The binder covers a largely charged surface on a GCN5-related N-acetyltransferase from the Pseudomonas aeruginosa group, where glutamate-rich helices and a loop with two prolines lie beside strands carrying acidic residues and arginines.

Target sequence: MEGMRENPVRIRQARAEDAPALSRLAFAAKSVWGYRQAQLEAWREELHVSPEAIQGRPVYLLEDAEGLAGMFALTPEPGAEWELDSLWVAPRAMRKGYGRRLLASAAEHARSAGVSSLRIDADPYAEAFYIAQGAQRYATRPAPIDGEPGRVRPQLRLGLG

The starting design was a 71-residue minibinder that met this surface with its second and third helices and its C-terminal end.

Starting sequence: MKYTPEESLKILIEELKKEGNKKEYKVLGAFREAVEIIKKENGGKLSKSVKELEKEFFKIYREVKIELRNR

Backbone model:
Amino acid sequence: MEGMRENPVRIRQARAEDAPALSRLAFAAKSVWGYRQAQLEAWREELHVSPEAIQGRPVYLLEDAEGLAGMFALTPEPGAEWELDSLWVAPRAMRKGYGRRLLASAAEHARSAGVSSLRIDADPYAEAFYIAQGAQRYATRPAPIDGEPGRVRPQLRLGLG
Amino acid sequence: MKYTPEESLKILIEELKKEGNKKEYKVLGAFREAVEIIKKENGGKLSKSVKELEKEFFKIYREVKIELRNR
């Protein structure tokens, strides 16, 4: 009788005071892909989660028994398509299905608002995860980095149907 | 020095163009709040002109985010 209760996973709306922890989470999650440290530091500001970002759009976080383990952020837009702006899982919490759980929660929030699809500007390393969840690539965007001049970011769409 | 609701949205669009990558989430939050106030004052409805301002805002917002995101 104690399985889910001994290892509870909770998703709650983020608050402005969560911003420092969410910023550290985003940086740590990006760091698992093997990018050079100098490149990761160059992205630090871009990966920053500000109190304003939390207050201006739906941002949710996932907690497990060891604390903060993941997050997602949505950007509501007019019409039937929103953006999934962020989805991060803590390195310690990877391989526990949390990415799938976070995406399902984001989808349910969007669906409840009448949204039909999510647009995703994905790290190339994350594309396989989203494809496995039913997303489809509809475009690419150039995103060169030192040593990878041909790097692209896949542009994905996930139907919420 | 007061602004109409639509003038406030136009000001926020211009602020997004100027401030770009450093304040886009602050401007997004302010824009969303202003639109909600307009909806509340108009029975949950938005005029055609406000809907056009929303389209313009999010077009620019995506462009700013693309310029920010080289990650």

Nothing was measured at the bench, and all structures and changes in binding are computed predictions. Each candidate was made from, and compared with, the best design so far, called the parent. Target residues are marked as such; all others belong to the binder.

## Candidate 1: N21→S

N21, in helix 2, had no consistent contact with the target. With serine there, predicted affinity was essentially unchanged, and the parent stayed. S21 made no lasting contact either, and the loss of a hydrogen bond between Y25 and target R57 carried no evident cost.

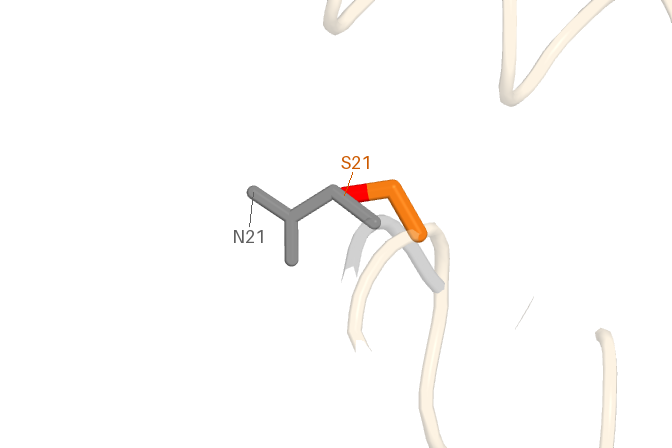
N21→S, with the old side chain in gray and the new in orange; target residues, blue in close-ups, are too distant to appear here. The close-ups each come from a single predicted structure, whose polar contacts are dashed; only those that persist from model to model count as bonds in the text.

## Candidate 2: I66→T

I66, in helix 3, rested against target R141. The threonine version ranked level with the parent and was set aside. T66 still met that arginine, suggesting that a smaller branched side chain could serve in this setting. The Y25 hydrogen bond to target R57 again disappeared.

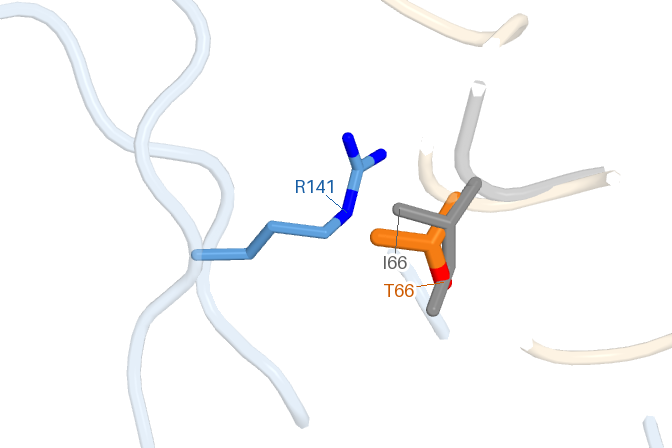
I66→T beside target R141.

## Candidate 3: F58→L

The ring of F58, in helix 3, lay against target E77 and P78. Leucine made little difference to the ranking and was not kept. L58 held only target E77, but F31 and F57 now reached target P78, and R69 formed a salt bridge with target D121. These gains may have offset the smaller side chain and contacts lost at target A53, G56 and L47.

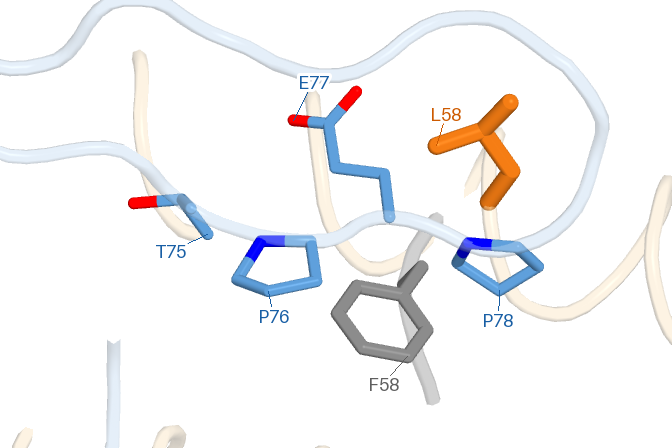
F58→L with target T75, P76, E77 and P78.

## Candidate 4: E24→M

E24 sat in helix 2 without engaging the target. The methionine candidate came out ahead in the prediction and became the parent.

M24 also stayed off the target. Elsewhere, L68 gained contact with target E46 and R69 approached the like-charged target R153, while Y25 lost its hydrogen bond and R71 some of its contacts. These shifts do not clearly explain the gain. Methionine favors helices and may have steadied the binder's own fold.

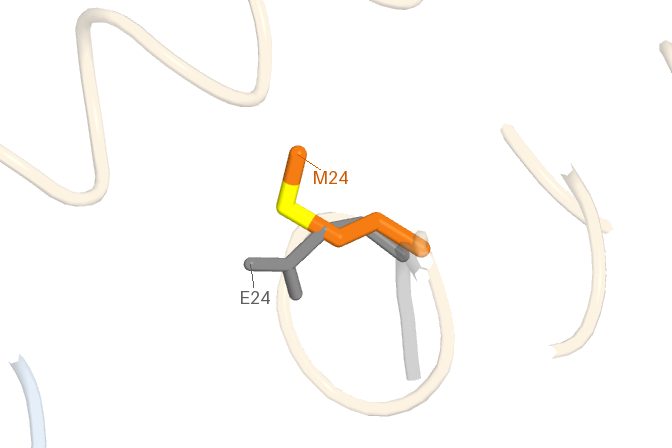
E24→M, with no target residue near enough to draw.

## Candidate 5: S49→E

S49, in helix 3, had no regular partner on the target. The glutamate candidate ranked about the same, leaving the parent in place. E49 found no partner either, so the added charge probably lay too far away to matter.

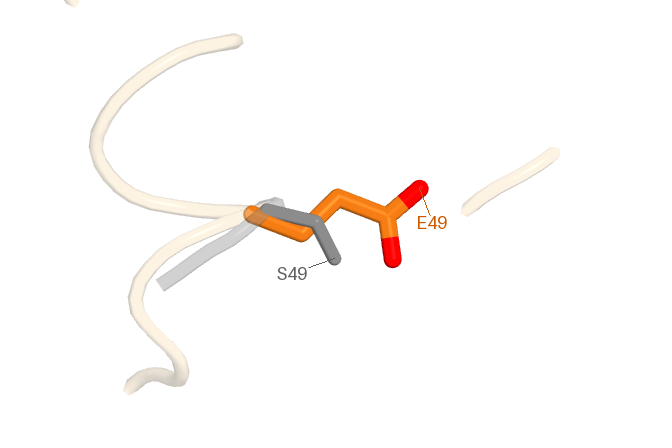
S49→E, with no target residue in range.

## Candidate 6: Y25→H

Y25, in helix 2, nestled against target E52, A53 and R57. Predicted affinity was lower with histidine, so tyrosine stayed. H25 touched the same residues, and the contacts alone do not account for the drop. Its smaller, more polar ring may have covered the patch less well.

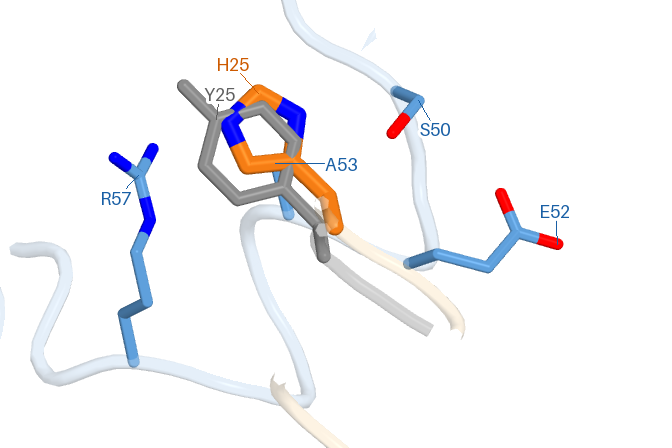
Y25→H among target S50, E52, A53 and R57.

## Candidate 7: L28→P

L28 leaned on target R57 from within helix 2. The proline candidate ranked far worse and was dropped. It could not be placed reliably on the target. Proline lacks the backbone amide hydrogen that a helix needs, so it probably distorted this binding helix as well as removing leucine's contact.

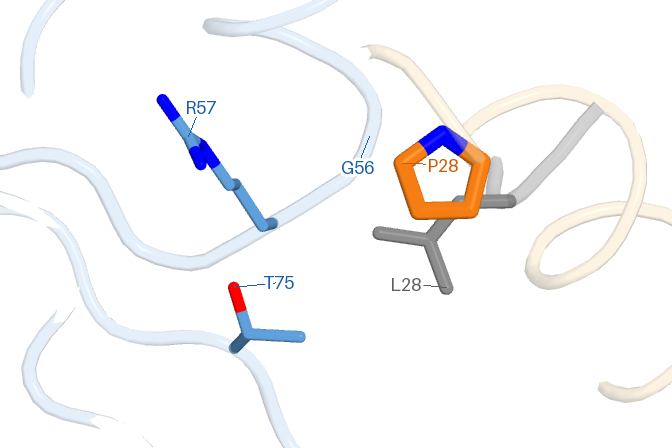
L28→P near target G56, R57 and T75.

## Candidate 8: Y25→R

Arginine replaced the tyrosine ring that covered target E52, A53 and R57. This candidate was predicted to bind much more weakly and was discarded. No dependable bound arrangement emerged. A flexible, positive side chain was plausibly a poor replacement for a flat ring beside the positive target R57.

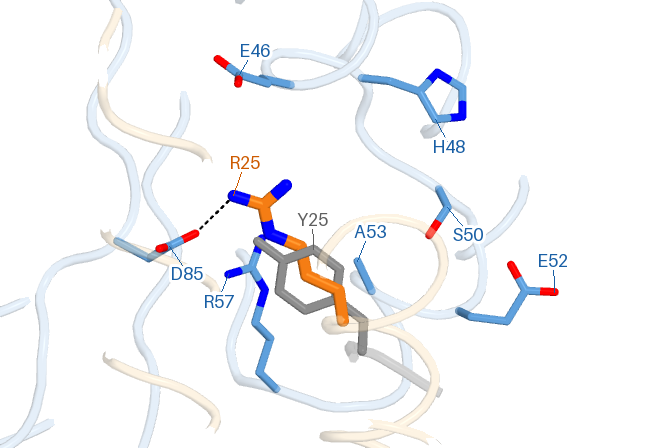
Y25→R with nearby target residues, including E52, A53, R57 and D85.

## Candidate 9: G29→Q

G29, in helix 2, only grazed target G56. Glutamine put the candidate far behind in the prediction, and glycine was retained. The modelled complex was too uncertain to yield contacts. The two backbones probably approach so closely here that a long side chain has no room.

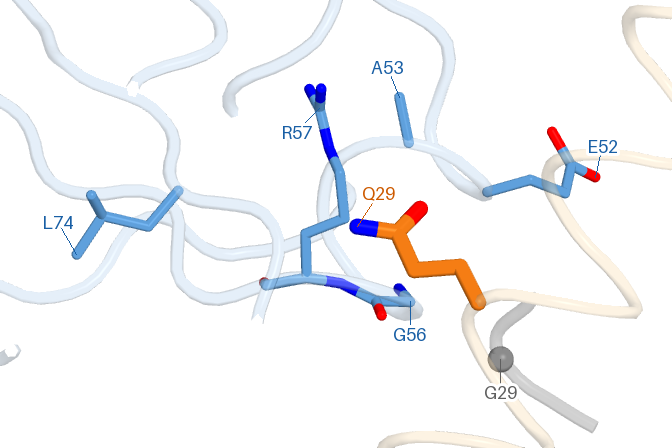
G29→Q laid onto the parent's pose, with target E52, A53, G56, R57 and L74.

## Candidate 10: I66→T

In the parent carrying M24, I66 still lay against target R141. Threonine left predicted affinity about where it was and was not adopted. T66 preserved the contact, which may be why the substitution was tolerated.

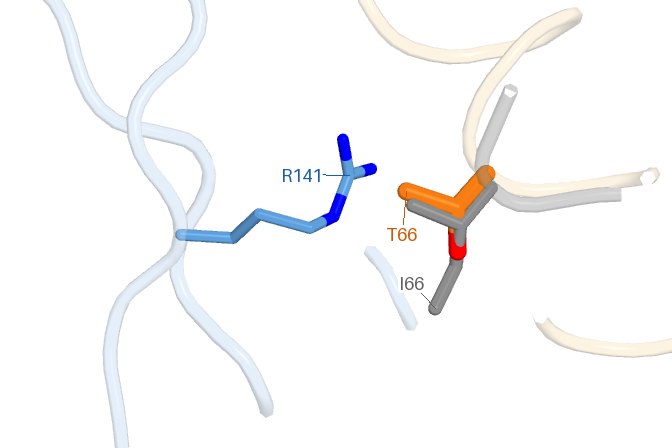
I66→T next to target R141.

## Candidate 11: R32→Y

R32, in helix 2, donated a hydrogen bond to the backbone of target G56 and touched target P76. With tyrosine the design ranked better, and Y32 joined M24 in the parent.

Y32 lay against both target G56 and P76, and hydrogen-bonded to the backbone of the latter. Glycine and proline offer an uncharged surface that likely suits a flat ring, while the tyrosine hydroxyl can still satisfy an exposed backbone group.

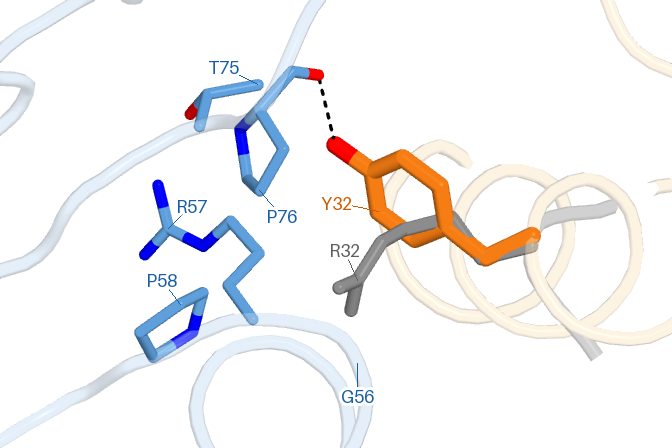
R32→Y with target G56, R57, P58, T75 and P76.

## Candidate 12: Y25→R + L68→I

Y25 covered target E52, A53 and R57, while L68, in helix 3, just brushed target E46. Predicted affinity was far lower for the pair, and neither substitution was kept.

R25 formed a salt bridge with target D85 but sat close to the like charge of target R57. I68 kept the faint contact, Y61 lost target T75, and R71 gained a hydrogen bond to the backbone of target D85. Since Y25→R alone had been very costly in candidate 8, it was the likelier cause, although a contribution from L68→I cannot be excluded.

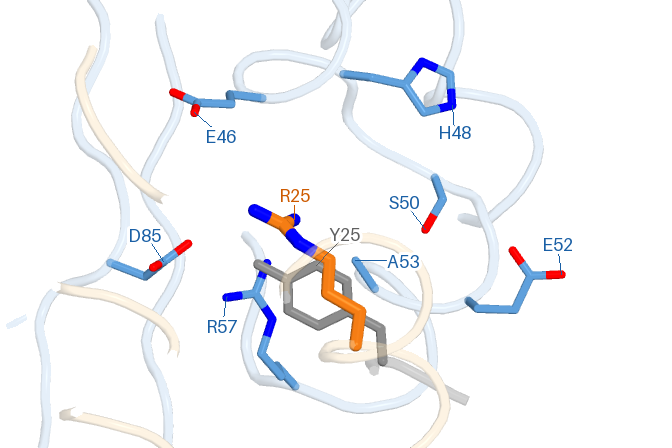
Y25→R amid target residues including E52, A53, R57 and D85.

## Candidate 13: I66→T

With M24 and Y32 in place, I66 continued to touch target R141. The threonine candidate came out neither ahead nor behind in the prediction, so isoleucine remained. T66 met the same arginine, and its hydroxyl apparently added nothing useful.

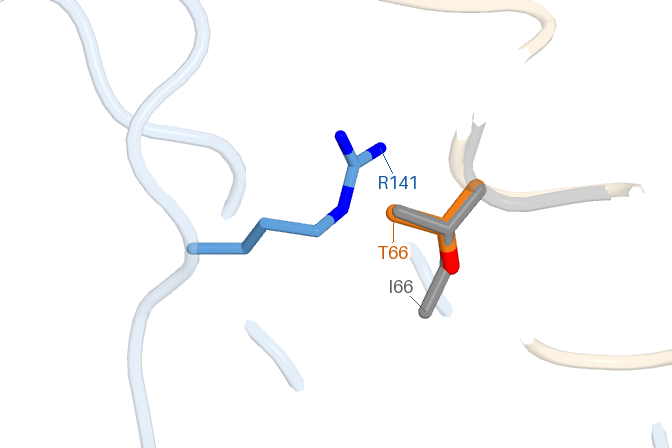
I66→T alongside target R141.

## Candidate 14: R62→N

R62, in helix 3, made a salt bridge with target E77 while lying near the positive target R119. Asparagine was predicted to bind more weakly and was not carried forward. N62 removed the like-charge pairing but offered target E77 only a hydrogen bond. The salt bridge and arginine's reach seem to have outweighed any repulsion.

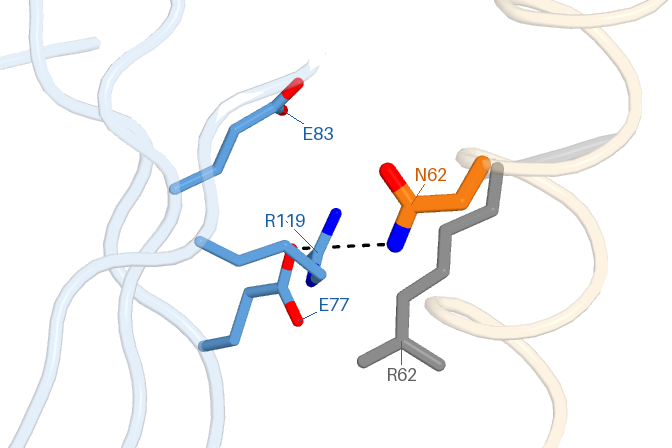
R62→N with target E77, E83 and R119.

## Candidate 15: S8→L + N21→S

Neither S8, in helix 1, nor N21, in helix 2, made lasting contact with the target. The double substitution was predicted to bind much more tightly and gave the new parent.

L8 remained off the interface, and S21 lightly touched target E45. In helix 3, L68 gained contact with target E45, and R69 settled against target E46 and hydrogen-bonded through its backbone to target W43. K65 lost its salt bridge with target E83.

Leucine may have firmed up the helical bundle and helped seat helix 3. However, S8→L was never tested alone, and N21→S had been neutral alone on a different parent, so the credit belongs to the pair.

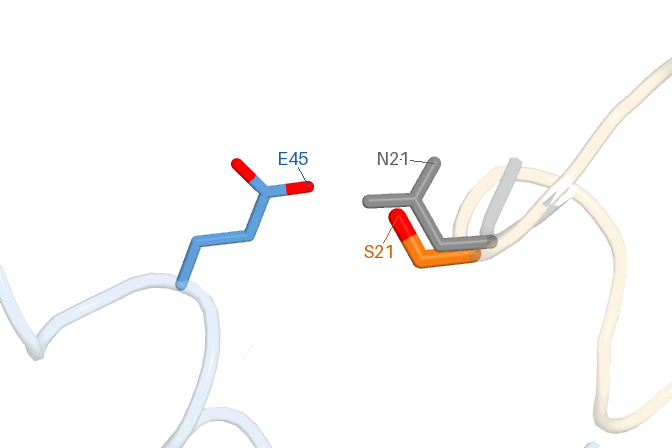
N21→S near target E45.

## Candidate 16: I66→T

I66 also rested on target R141 in the parent carrying L8 and S21. This time threonine ranked worse, and the parent stood.

T66 kept its contact, but L68 parted from target E45, and R69 lost its bonds to target W43 and E83. K65 regained target E83, and R69 hydrogen-bonded to the backbone of target D121. Because the substitution had been neutral on earlier parents, isoleucine may matter specifically for the newer seating of helix 3.

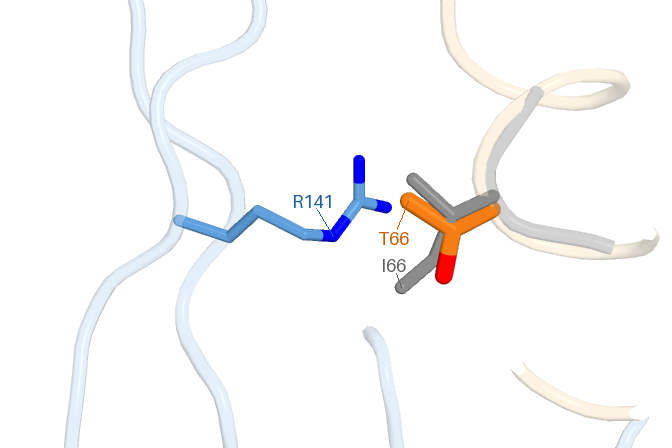
I66→T shown with target R141.

## The resulting design

The best design overall was candidate 15, carrying S8→L + N21→S + E24→M + R32→Y. It ranked far better than the start, and its interface was predicted with confidence.

Final sequence: MKYTPEELLKILIEELKKEGSKKMYKVLGAFYEAVEIIKKENGGKLSKSVKELEKEFFKIYREVKIELRNR

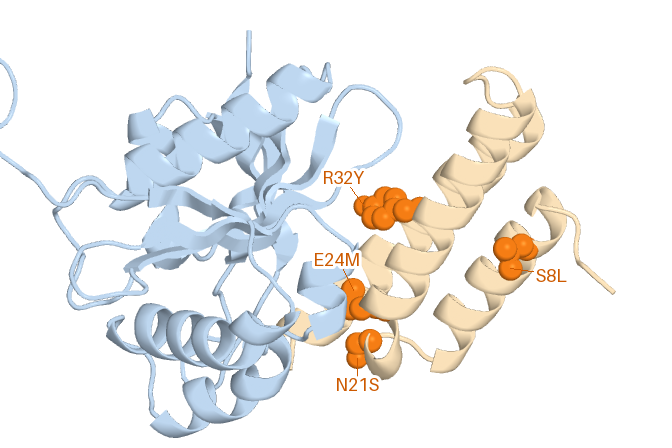
The whole final complex, with the target pale blue, the binder pale orange and the side chains that differ from the start as orange spheres.

## What the predictions favor

On helix 2, the predictions favor broad, uncharged side chains: Y25 over target E52, A53 and R57, L28 against target R57, and Y32 on target G56 and P76. Position 29 appears to need a very small residue, though only glutamine was compared with glycine.

On helix 3, they favor long, positive side chains facing acids: R62 at target E77, K65 at target D85, and R69 among target E46, E83, D85 and D121. The terminal R71 pairs with target E45. F58, Y61, I66 and L68 supply the surrounding nonpolar contact, and leucine was tolerated at 58. The roles of Y61, K65, R69 and R71 rest on modelled contacts alone. Outside the main interface, M24 and the L8 and S21 pair are worth keeping.

The predictions argue against histidine or arginine at 25, proline at 28, glutamine at 29, asparagine at 62 and, once L8 and S21 are present, threonine at 66.